Building a minibinder against an Alteromonadaceae universal stress protein

The surface in play on this universal stress protein from Alteromonadaceae runs along the strand at the end of its chain and across a neighbouring helix and loops. A 66-residue minibinder covers it by laying its second strand alongside the target's strand and resting its first helix beside them.

Target sequence: MSGYNRVLVAIDVFSNEHEAVVDKALAVAGSPTKINLIYVAYPQTNFEPYGLFLERDFSEEVREQAQKKLQGIADGHGIPRTHVQVAIGSAAEEIHEVAKKLGADLIVLGTHGQSGVQLLLGSTASSVLHGIECDLLAVKV

Starting binder: HPSPSLEIEIDPDDPDVVIVRARDPDDELIELFLPFLEAWLNADSPENRPRMARLQRLLEERRAAN

Predicted starting complex, target first:
Amino acid sequence: MSGYNRVLVAIDVFSNEHEAVVDKALAVAGSPTKINLIYVAYPQTNFEPYGLFLERDFSEEVREQAQKKLQGIADGHGIPRTHVQVAIGSAAEEIHEVAKKLGADLIVLGTHGQSGVQLLLGSTASSVLHGIECDLLAVKV
Amino acid sequence: HPSPSLEIEIDPDDPDVVIVRARDPDDELIELFLPFLEAWLNADSPENRPRMARLQRLLEERRAAN
């Protein structure tokens, strides 16, 4: 008997450590059909750090790339293809919105990443904990 | 009428995970526990061990009060 019925897993698909996060979520959920995966991309319509304003919207390319990677992860674990989504925006806001829509009773986060927009428990977990309506599983990676 | 709460559970069989059991936690409670979570992530720093011990005592005292 698992304690959780709808699990939302927020992962960085461009990190090599996402498999550890998904594996722990599966162990806690007890079934891949309870797992939902999300990646939240930061909006990329402005390249302010370089003093340049590019006309191309990199958000759609990042979304498509992330979607393909997330689908591959889901397929590899038997997670339903309809349980995969990519959002653009603030990580905490998007995670809360999806968790509420799903009726999630657990949110799973990794604590490290490799892509320079990585989540540390102190930054992302802090933001997600404010306003949280369910349990959180933090995976040290 | 459930009470606001935030409980931290460390799995003794899996040191790489922590479960935070949340029930409508207010911002003050969250801010109290964030340094503990950060210290756990950066574990085995000598400067963080006393901080971890103090936070653990606060969690036990809060449970005992309820």

All structures and binding effects here are computed, and would take experiments to confirm. A script picks the swaps, always in the binder, and applies them to the running best.

1. The Val17→Ile/Phe33→Trp variant is built from the starting design and is predicted to be a much stronger binder. On the binder's pairing strand, Ile17 keeps valine's contacts with target Lys24 and Leu137 but loses Val139. In the first helix, Phe33 has no steady partner, whereas Trp33 packs against target Leu129 and hydrogen-bonds to the Ala125 backbone. Tryptophan's larger ring and NH donor plausibly help, though the two swaps share the credit. Both carry forward.

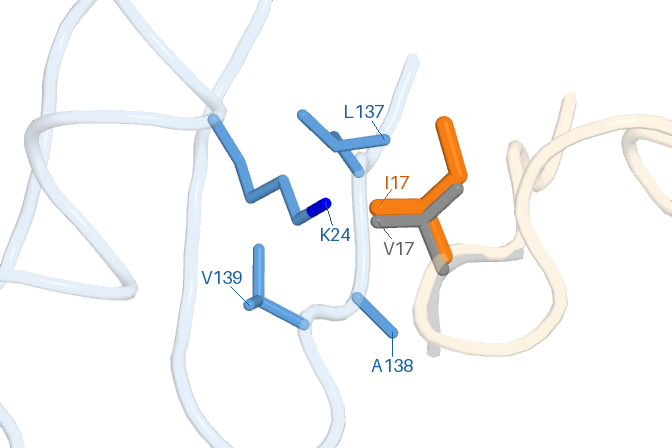
Val17→Ile beside target Lys24, Leu137, Ala138 and Val139, with the old side chain gray, the new one orange and target residues blue. In every panel, a dashed line is a polar contact in that particular model; the description keeps to bonds found in a majority of the models.

2. With Leu6→Ala/Asp14→Glu/Leu34→Glu/Leu37→Val, predicted binding suffers badly. Glu14 preserves the salt bridge to target Lys24, and Ala6 gives up only a glancing touch on Leu129. The helix changes more: position 34 leaves target Ala125 and Ser126 and merely brushes Gly122, while the shorter Val37 meets Leu121 instead of Leu120. This combination may seat the helix poorly, and it is dropped.

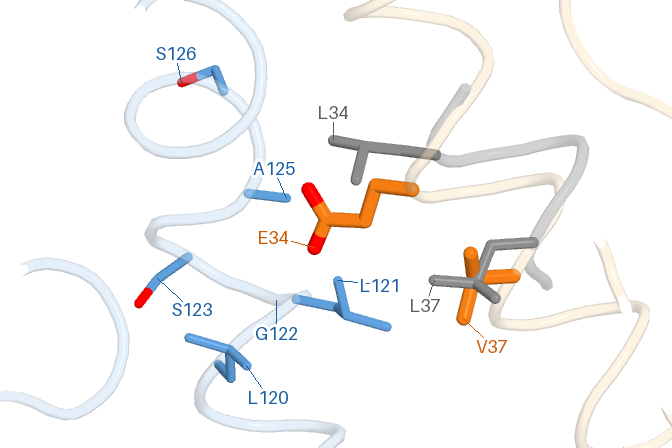
Leu37→Val and Leu34→Glu near target Leu120, Leu121, Ala125 and Ser126.

3. Carrying Asp24→Asn/Leu37→Glu, the binder is expected to hold the target far less firmly. The model finds no reliable placement for it, so there are no new contacts to read. In the running best, the binder's loop residue Asp24 has no steady partner and Leu37 lies against target Leu120. Losing that greasy contact may be costly in this particular sequence. Neither swap is kept.

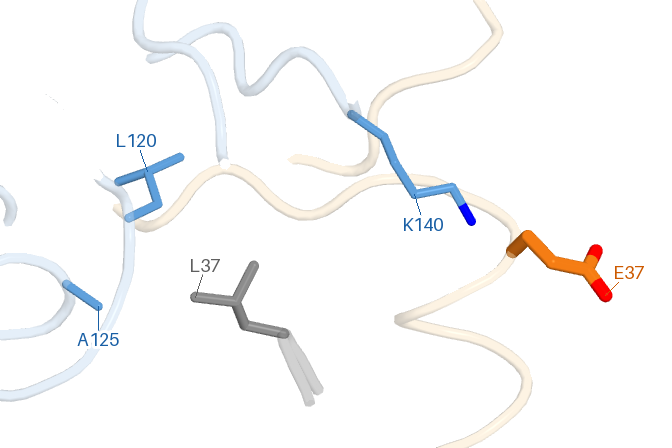
Leu37→Glu, overlaid on the earlier pose, near target Leu120, Ala125 and Lys140.

4. Against the running best, Leu6→Ile/Val18→Met/Ala22→Leu/Ile30→Leu lowers predicted affinity. Met18 keeps its backbone bond to target Ala138 and adds packing there, and Leu22 reaches Ile132 and Leu136. However, Ile6 loses a faint touch on target Leu129, Leu30 lets go of His130, and the binder's Val20 no longer packs on Leu136. Bulkier strand side chains may disturb the fit even as they add contacts. The running best stands.

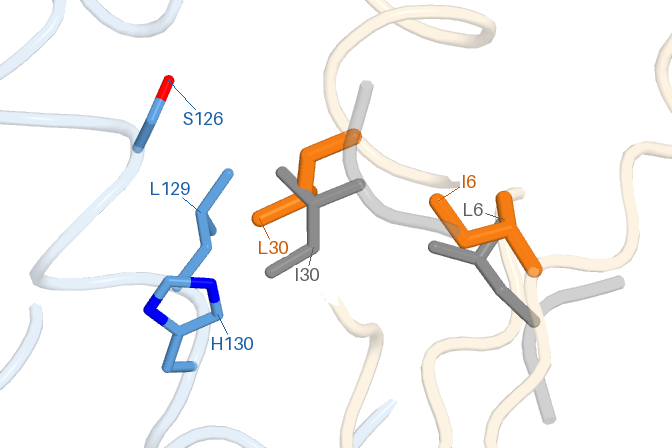
Ile30→Leu and Leu6→Ile with target Ser126, Leu129 and His130.

5. Predicted affinity after Ile19→Leu/Leu37→Glu is sharply reduced, and the pair is discarded. Ile19, on the pairing strand, only grazes target Tyr4, Leu136 and Leu137, while Leu37 supplies the Leu120 contact. The variant has no trustworthy bound structure. It shares Glu37 with variant 3, which casts suspicion on that swap in this background without isolating it.

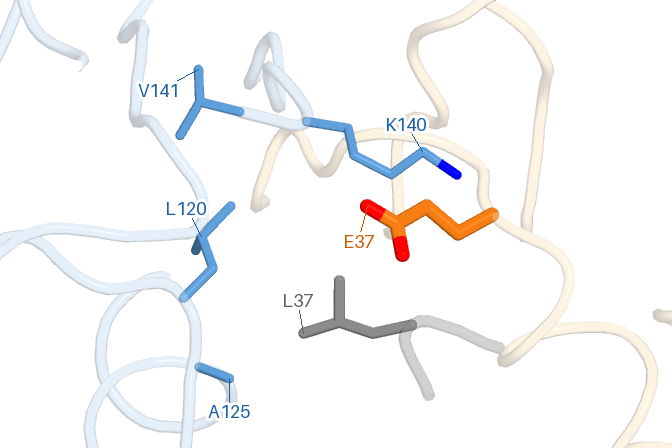
Leu37→Glu, overlaid on the earlier pose, beside target Leu120, Ala125, Lys140 and Val141.

6. Val20→Asp/Asp27→Tyr/Trp33→His/Leu41→Met renders the binder far less sticky in the prediction, with no convincing docked position. All four original residues touch the target: Val20 pairs with and packs against Leu136, Asp27 hydrogen-bonds to His130, Trp33 engages Ala125 and Leu129, and Leu41 meets Thr111 and Lys140. A charge facing a leucine and a smaller ring at 33 are both plausible liabilities. Nothing carries forward.

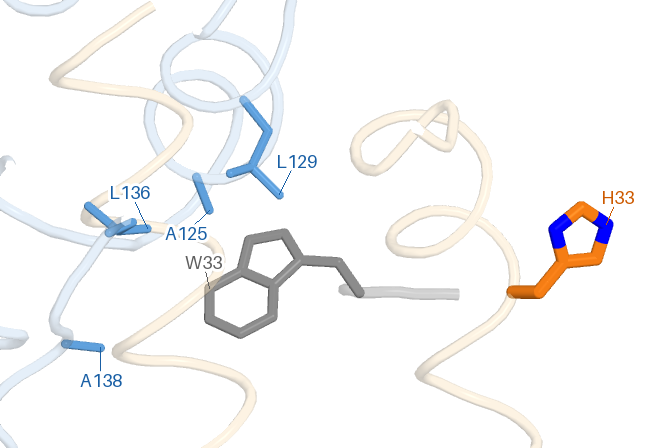
Trp33→His, overlaid on the earlier pose, among target Ala125, Leu129, Leu136 and Ala138.

7. The Arg21→His/Trp33→Phe/Leu37→Glu variant is modelled as a much weaker binder and is set aside. Its position on the target is uncertain, but the chemistry it removes is clear. Histidine is shorter than Arg21, which salt-bridges to target Asp135, and is usually uncharged. Phenylalanine lacks the NH that Trp33 offers the target's Ala125 backbone, and glutamate replaces the leucine resting on Leu120. The blame cannot be divided among them.

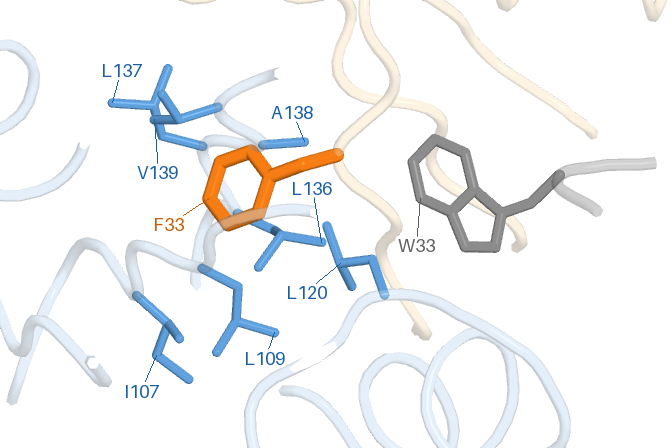
Trp33→Phe, overlaid on the earlier pose, near target Leu120, Leu136, Leu137 and Ala138.

8. Under Asp14→Phe/Ile17→Val/Val18→Ala/Leu41→Ile, computed binding suffers heavily. Phe14, in a loop, cannot make aspartate's salt bridge to target Lys24. Val17 and Ala18 retain their predecessors' contacts, but Ile41 trades target Lys140 for Leu120 and Leu121 while keeping Thr111. The binder's Trp33 also slips off target Leu129, so a shifted helix may compound the lost charge pair. The variant is dropped.

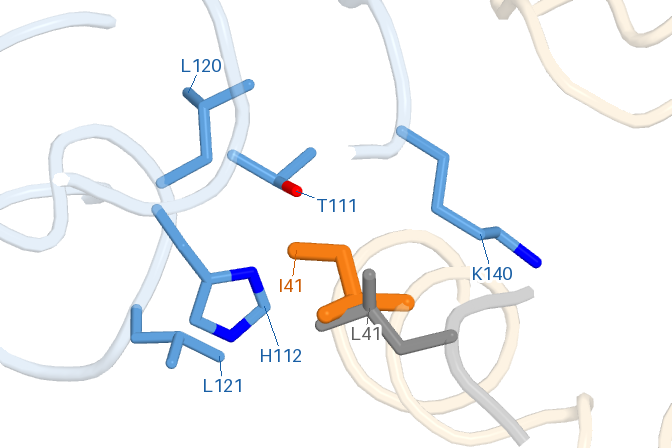
Leu41→Ile among target Thr111, His112, Leu120, Leu121 and Lys140.

9. With Asp16→Tyr/Ile17→Ser, the binder's predicted grip is far looser, and no dependable complex emerges. Asp16 bonds to target Lys140 through its backbone, which tyrosine could in principle also do. Serine, though, is too small and polar to reproduce Ile17's packing against target Lys24 and Leu137, making it the likelier problem. Both swaps are left behind.

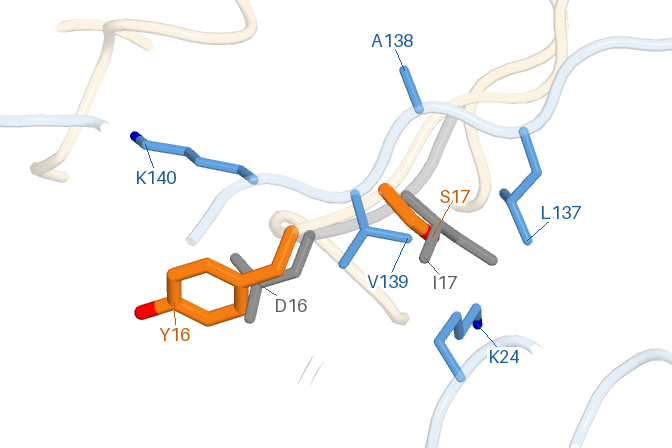
Ile17→Ser and Asp16→Tyr beside target Lys24, Leu137, Val139 and Lys140.

10. Relative to the running best, Asp16→Pro/Pro25→Ser/Leu34→Tyr/Leu37→Phe greatly lowers expected affinity and leaves the binding geometry unresolved. Proline has no backbone NH and could distort the loop where Asp16 bonds to target Lys140. Serine removes the ring that Pro25 sets against target Ile132. The two aromatics may crowd the space where leucines meet target Ala125, Ser126 and Leu120. None is retained.

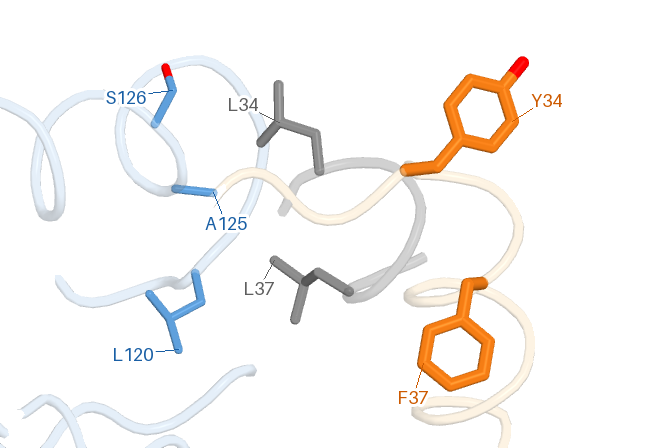
Leu34→Tyr and Leu37→Phe, overlaid on the earlier pose, near target Leu120, Ala125 and Ser126.

11. Modelled affinity after Ile17→Val/Ile19→Leu/Leu29→Ser/Leu37→Glu is greatly reduced, with no credible placement on the target. Leu29 has no steady target contact to lose, and Ile19 has only faint ones. The other swaps trim the side chain on target Lys24 and Leu137 and put a charge where leucine meets Leu120. The set includes both swaps of variant 5, and it too is discarded.

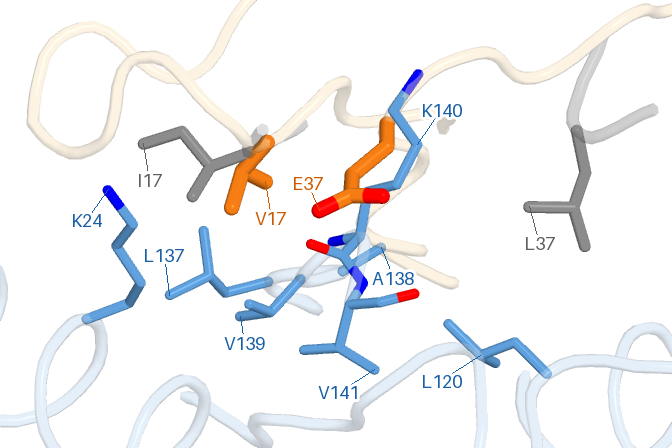
Ile17→Val and Leu37→Glu, overlaid on the earlier pose, with target Lys24, Leu120 and Leu137.

12. Ile19→Leu/Arg21→His/Leu34→Glu/Arg62→His makes the binder stickier in the model. Where Ile19 makes only glancing contacts, Leu19 packs against target Met1, Tyr4 and Leu137, and the binder's Glu9, Asp11 and Ile17 also pick up Met1. His21 replaces the salt bridge to target Asp135 with a hydrogen bond. Glu34 exchanges packing on target Ala125 and Ser126 for a hydrogen bond to Ser126, whose hydroxyl suits a carboxylate. His62, in the second helix, has no steady target contact. Three of these swaps appear in earlier losing variants, so their company evidently matters. All four join the running best.

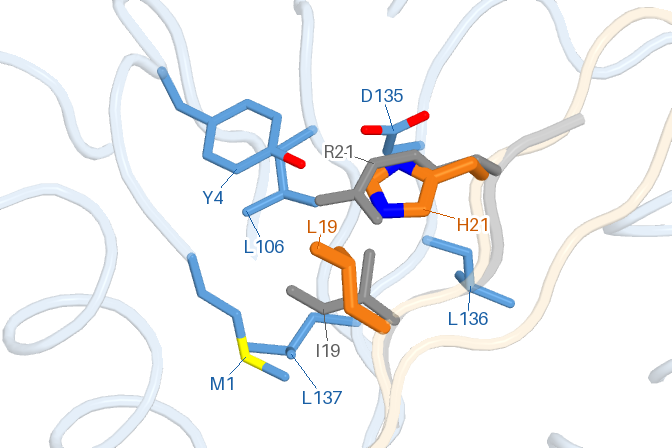
Ile19→Leu and Arg21→His with target Met1, Tyr4, Asp135 and Leu137.

13. Built on that design, the Ile30→Asn/Leu41→Asp variant is predicted to be a far weaker binder. Ile30 spans target Ser126, Leu129 and His130, whereas Asn30 only skims His130. Asp41 gains a hydrogen bond to target Thr111 but loses leucine's packing on Lys140. One polar bond apparently cannot repay the hydrophobic contact lost at both ends of the helix. The swaps are not kept.

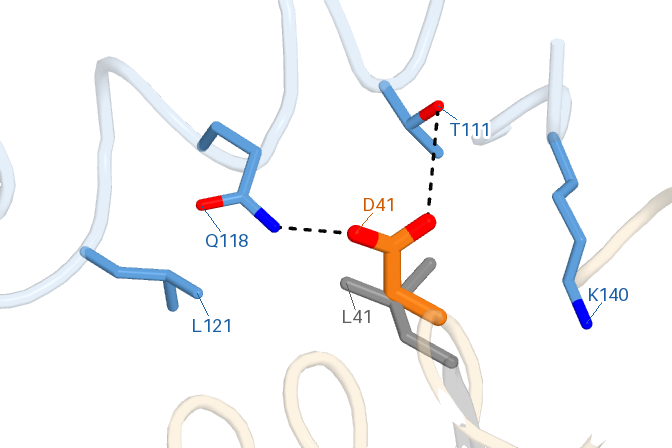
Leu41→Asp near target Thr111, Gln118, Leu121 and Lys140.

14. With His1→Asn/Asp24→Asn/Leu37→Glu, predicted binding improves. Glu37 gives up leucine's packing on target Leu120 and Leu121 and hydrogen-bonds to Ser123, while the binder's Trp33 adds packing on Ala125 and Ser126. Asn24 loses a backbone bond to target Ile132, and position 1 has no steady partner either way. Two of these swaps make up variant 3, so the surrounding sequence seems decisive: perhaps the changes from variant 12 seat the helix where glutamate can reach the serine. All three carry forward.

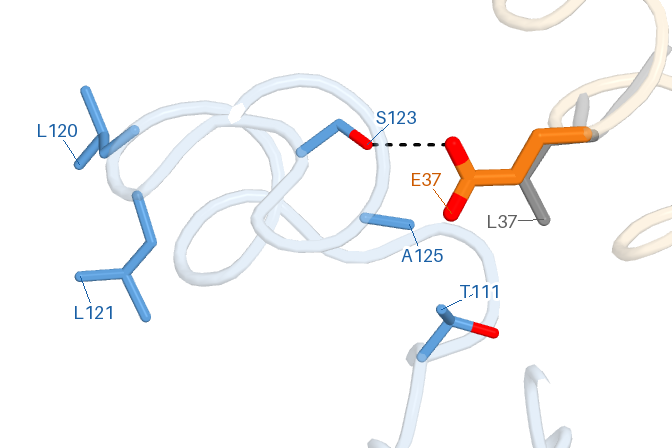
Leu37→Glu among target Thr111, Leu120, Leu121, Ser123 and Ala125.

15. Given Ile10→Leu/Glu31→Arg, the binder is expected to hold the target about as firmly as before. Ile10, in a loop, only brushes target Met1, and Leu10 has no steady contact. Helix position 31 has no lasting target partner with either charge, which probably explains why the reversal matters so little. The running best is unchanged.

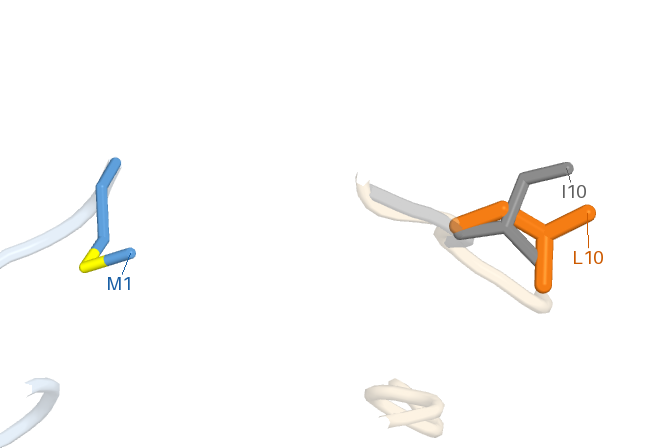
Ile10→Leu near target Met1.

16. Compared with the running best, Ile17→Val/Trp33→Phe lowers computed affinity steeply, and the model can no longer place the binder reliably. This undoes variant 1, shrinking the side chain on target Met1, Lys24 and Leu137 along with the ring covering Ala125, Ser126 and Leu129. The pair still appears important, though their separate shares remain unknown. Ile17 and Trp33 stay.

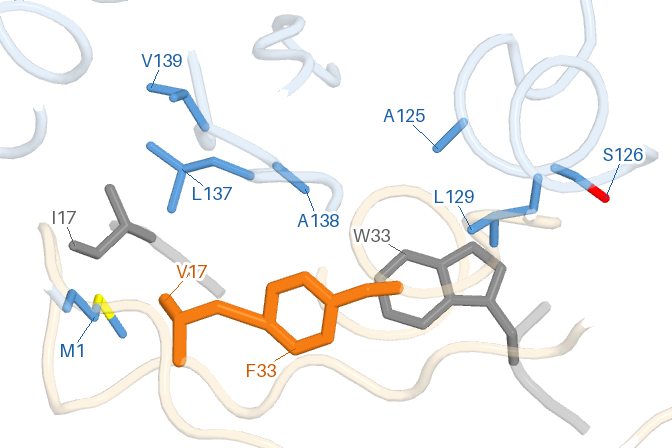
Ile17→Val and Trp33→Phe, overlaid on the earlier pose, with target Met1, Ala125, Leu129 and Leu137.

17. Expected affinity after Asp11→Ile/Pro25→Asp/Asp27→Glu/Asn42→His is much reduced. Ile11 still packs on target Met1, but Asp25 loses proline's contact with Ile132, Glu27 drops the hydrogen bond to His130, and His42 leaves Gln114. A carboxylate is a poor match for isoleucine, and replacing proline may also loosen the loop leading into the helix. The variant is set aside.

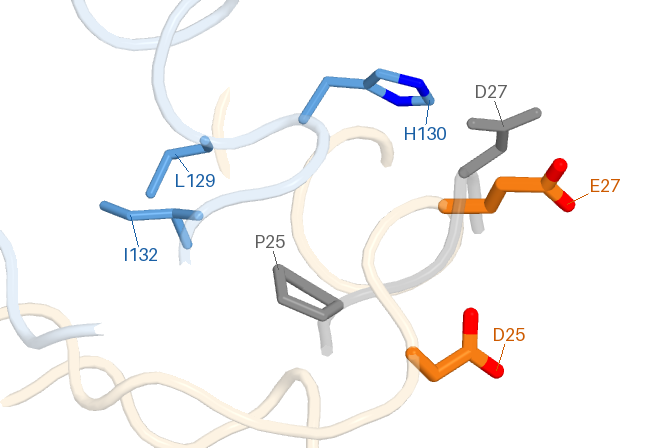
Pro25→Asp and Asp27→Glu near target Leu129, His130 and Ile132.

18. Pro4→Ser/Ala53→Tyr/Arg54→Glu leaves the binder about equally sticky in the prediction. Position 4 lies in the opening loop, and 53 and 54 in the second helix. None contacts the target steadily before or after, which fits the indifference to added bulk and reversed charge. The running best stays.

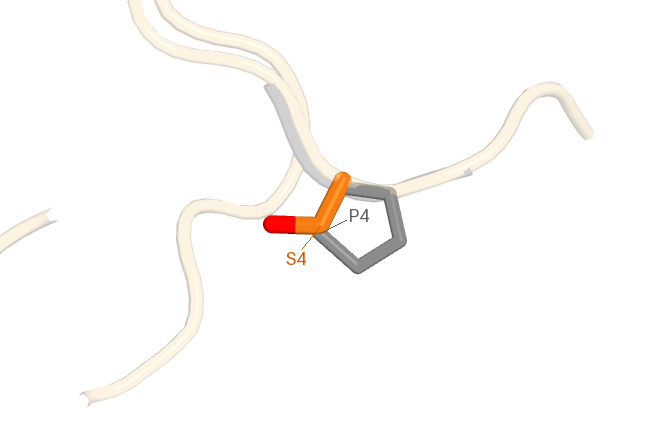
Pro4→Ser, with no target residue close enough to draw.

19. The Pro4→Ser/Ile10→Leu/Leu29→Ala/Ala53→Tyr variant is predicted to bind more strongly than the running best. Position 10 still just grazes target Met1, and the other three have no steady target contact. Elsewhere, the binder's Asn24 and Leu41 gain backbone hydrogen bonds with target Ile132 and Lys140. Only Leu29→Ala, in the first helix, is absent from the neutral variants 15 and 18, but it is never tested alone. The swapped residues' own contacts do not explain the gain. All four are kept.

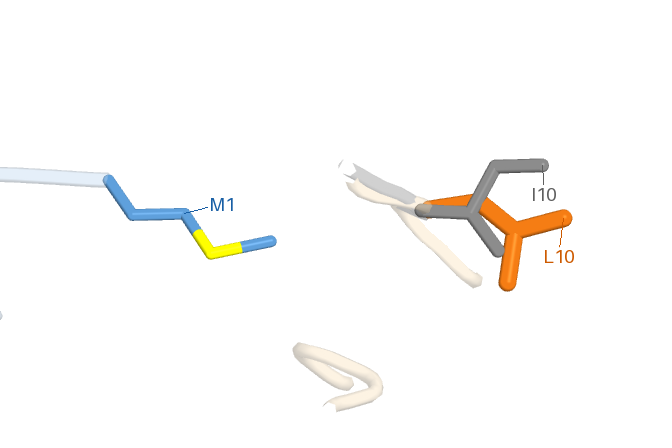
Ile10→Leu beside target Met1.

Variant 19 is the best design overall, with a confidently modelled interface and far stronger predicted binding than the start.

Final binder: NPSSSLEIELDPDDPDIVLVHARNPDDEAIELWEPFEEAWLNADSPENRPRMYRLQRLLEEHRAAN

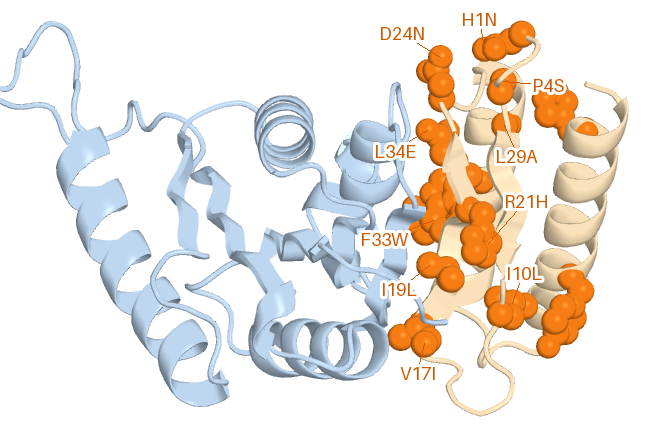
The whole final complex, with the target pale blue, the binder pale orange and side chains that differ from the start as orange spheres.

For this target, the predictions favor a paired strand, with binder positions 16, 18, 20 and 22 hydrogen-bonding through their backbones to target Lys140, Ala138, Leu136 and Asp135. Hydrophobic side chains belong at 17, 19 and 20, with Ile17 and Leu19 covering target Met1 and Leu137. Around them, the favored design has an acid at 14 for target Lys24, a hydrogen-bonding side chain at 21 for Asp135, and proline at 25 against Ile132.

On the binder's helix, the predictions favor Ile30 and Trp33 over target Leu129, Trp40 along Ala138 to Lys140, and Leu41 against Thr111 and Lys140. Glutamates at 34 and 37 can engage target Ser126 and Ser123, but both also occur in poorly faring variants, so they seem to depend on the rest of the sequence. With the caution that every swap is tested in a group, the predictions argue against shrinking 17 and 33 together, removing the acid at 14 or the proline at 25, and putting small polar or charged residues at 17, 20, 30 or 41.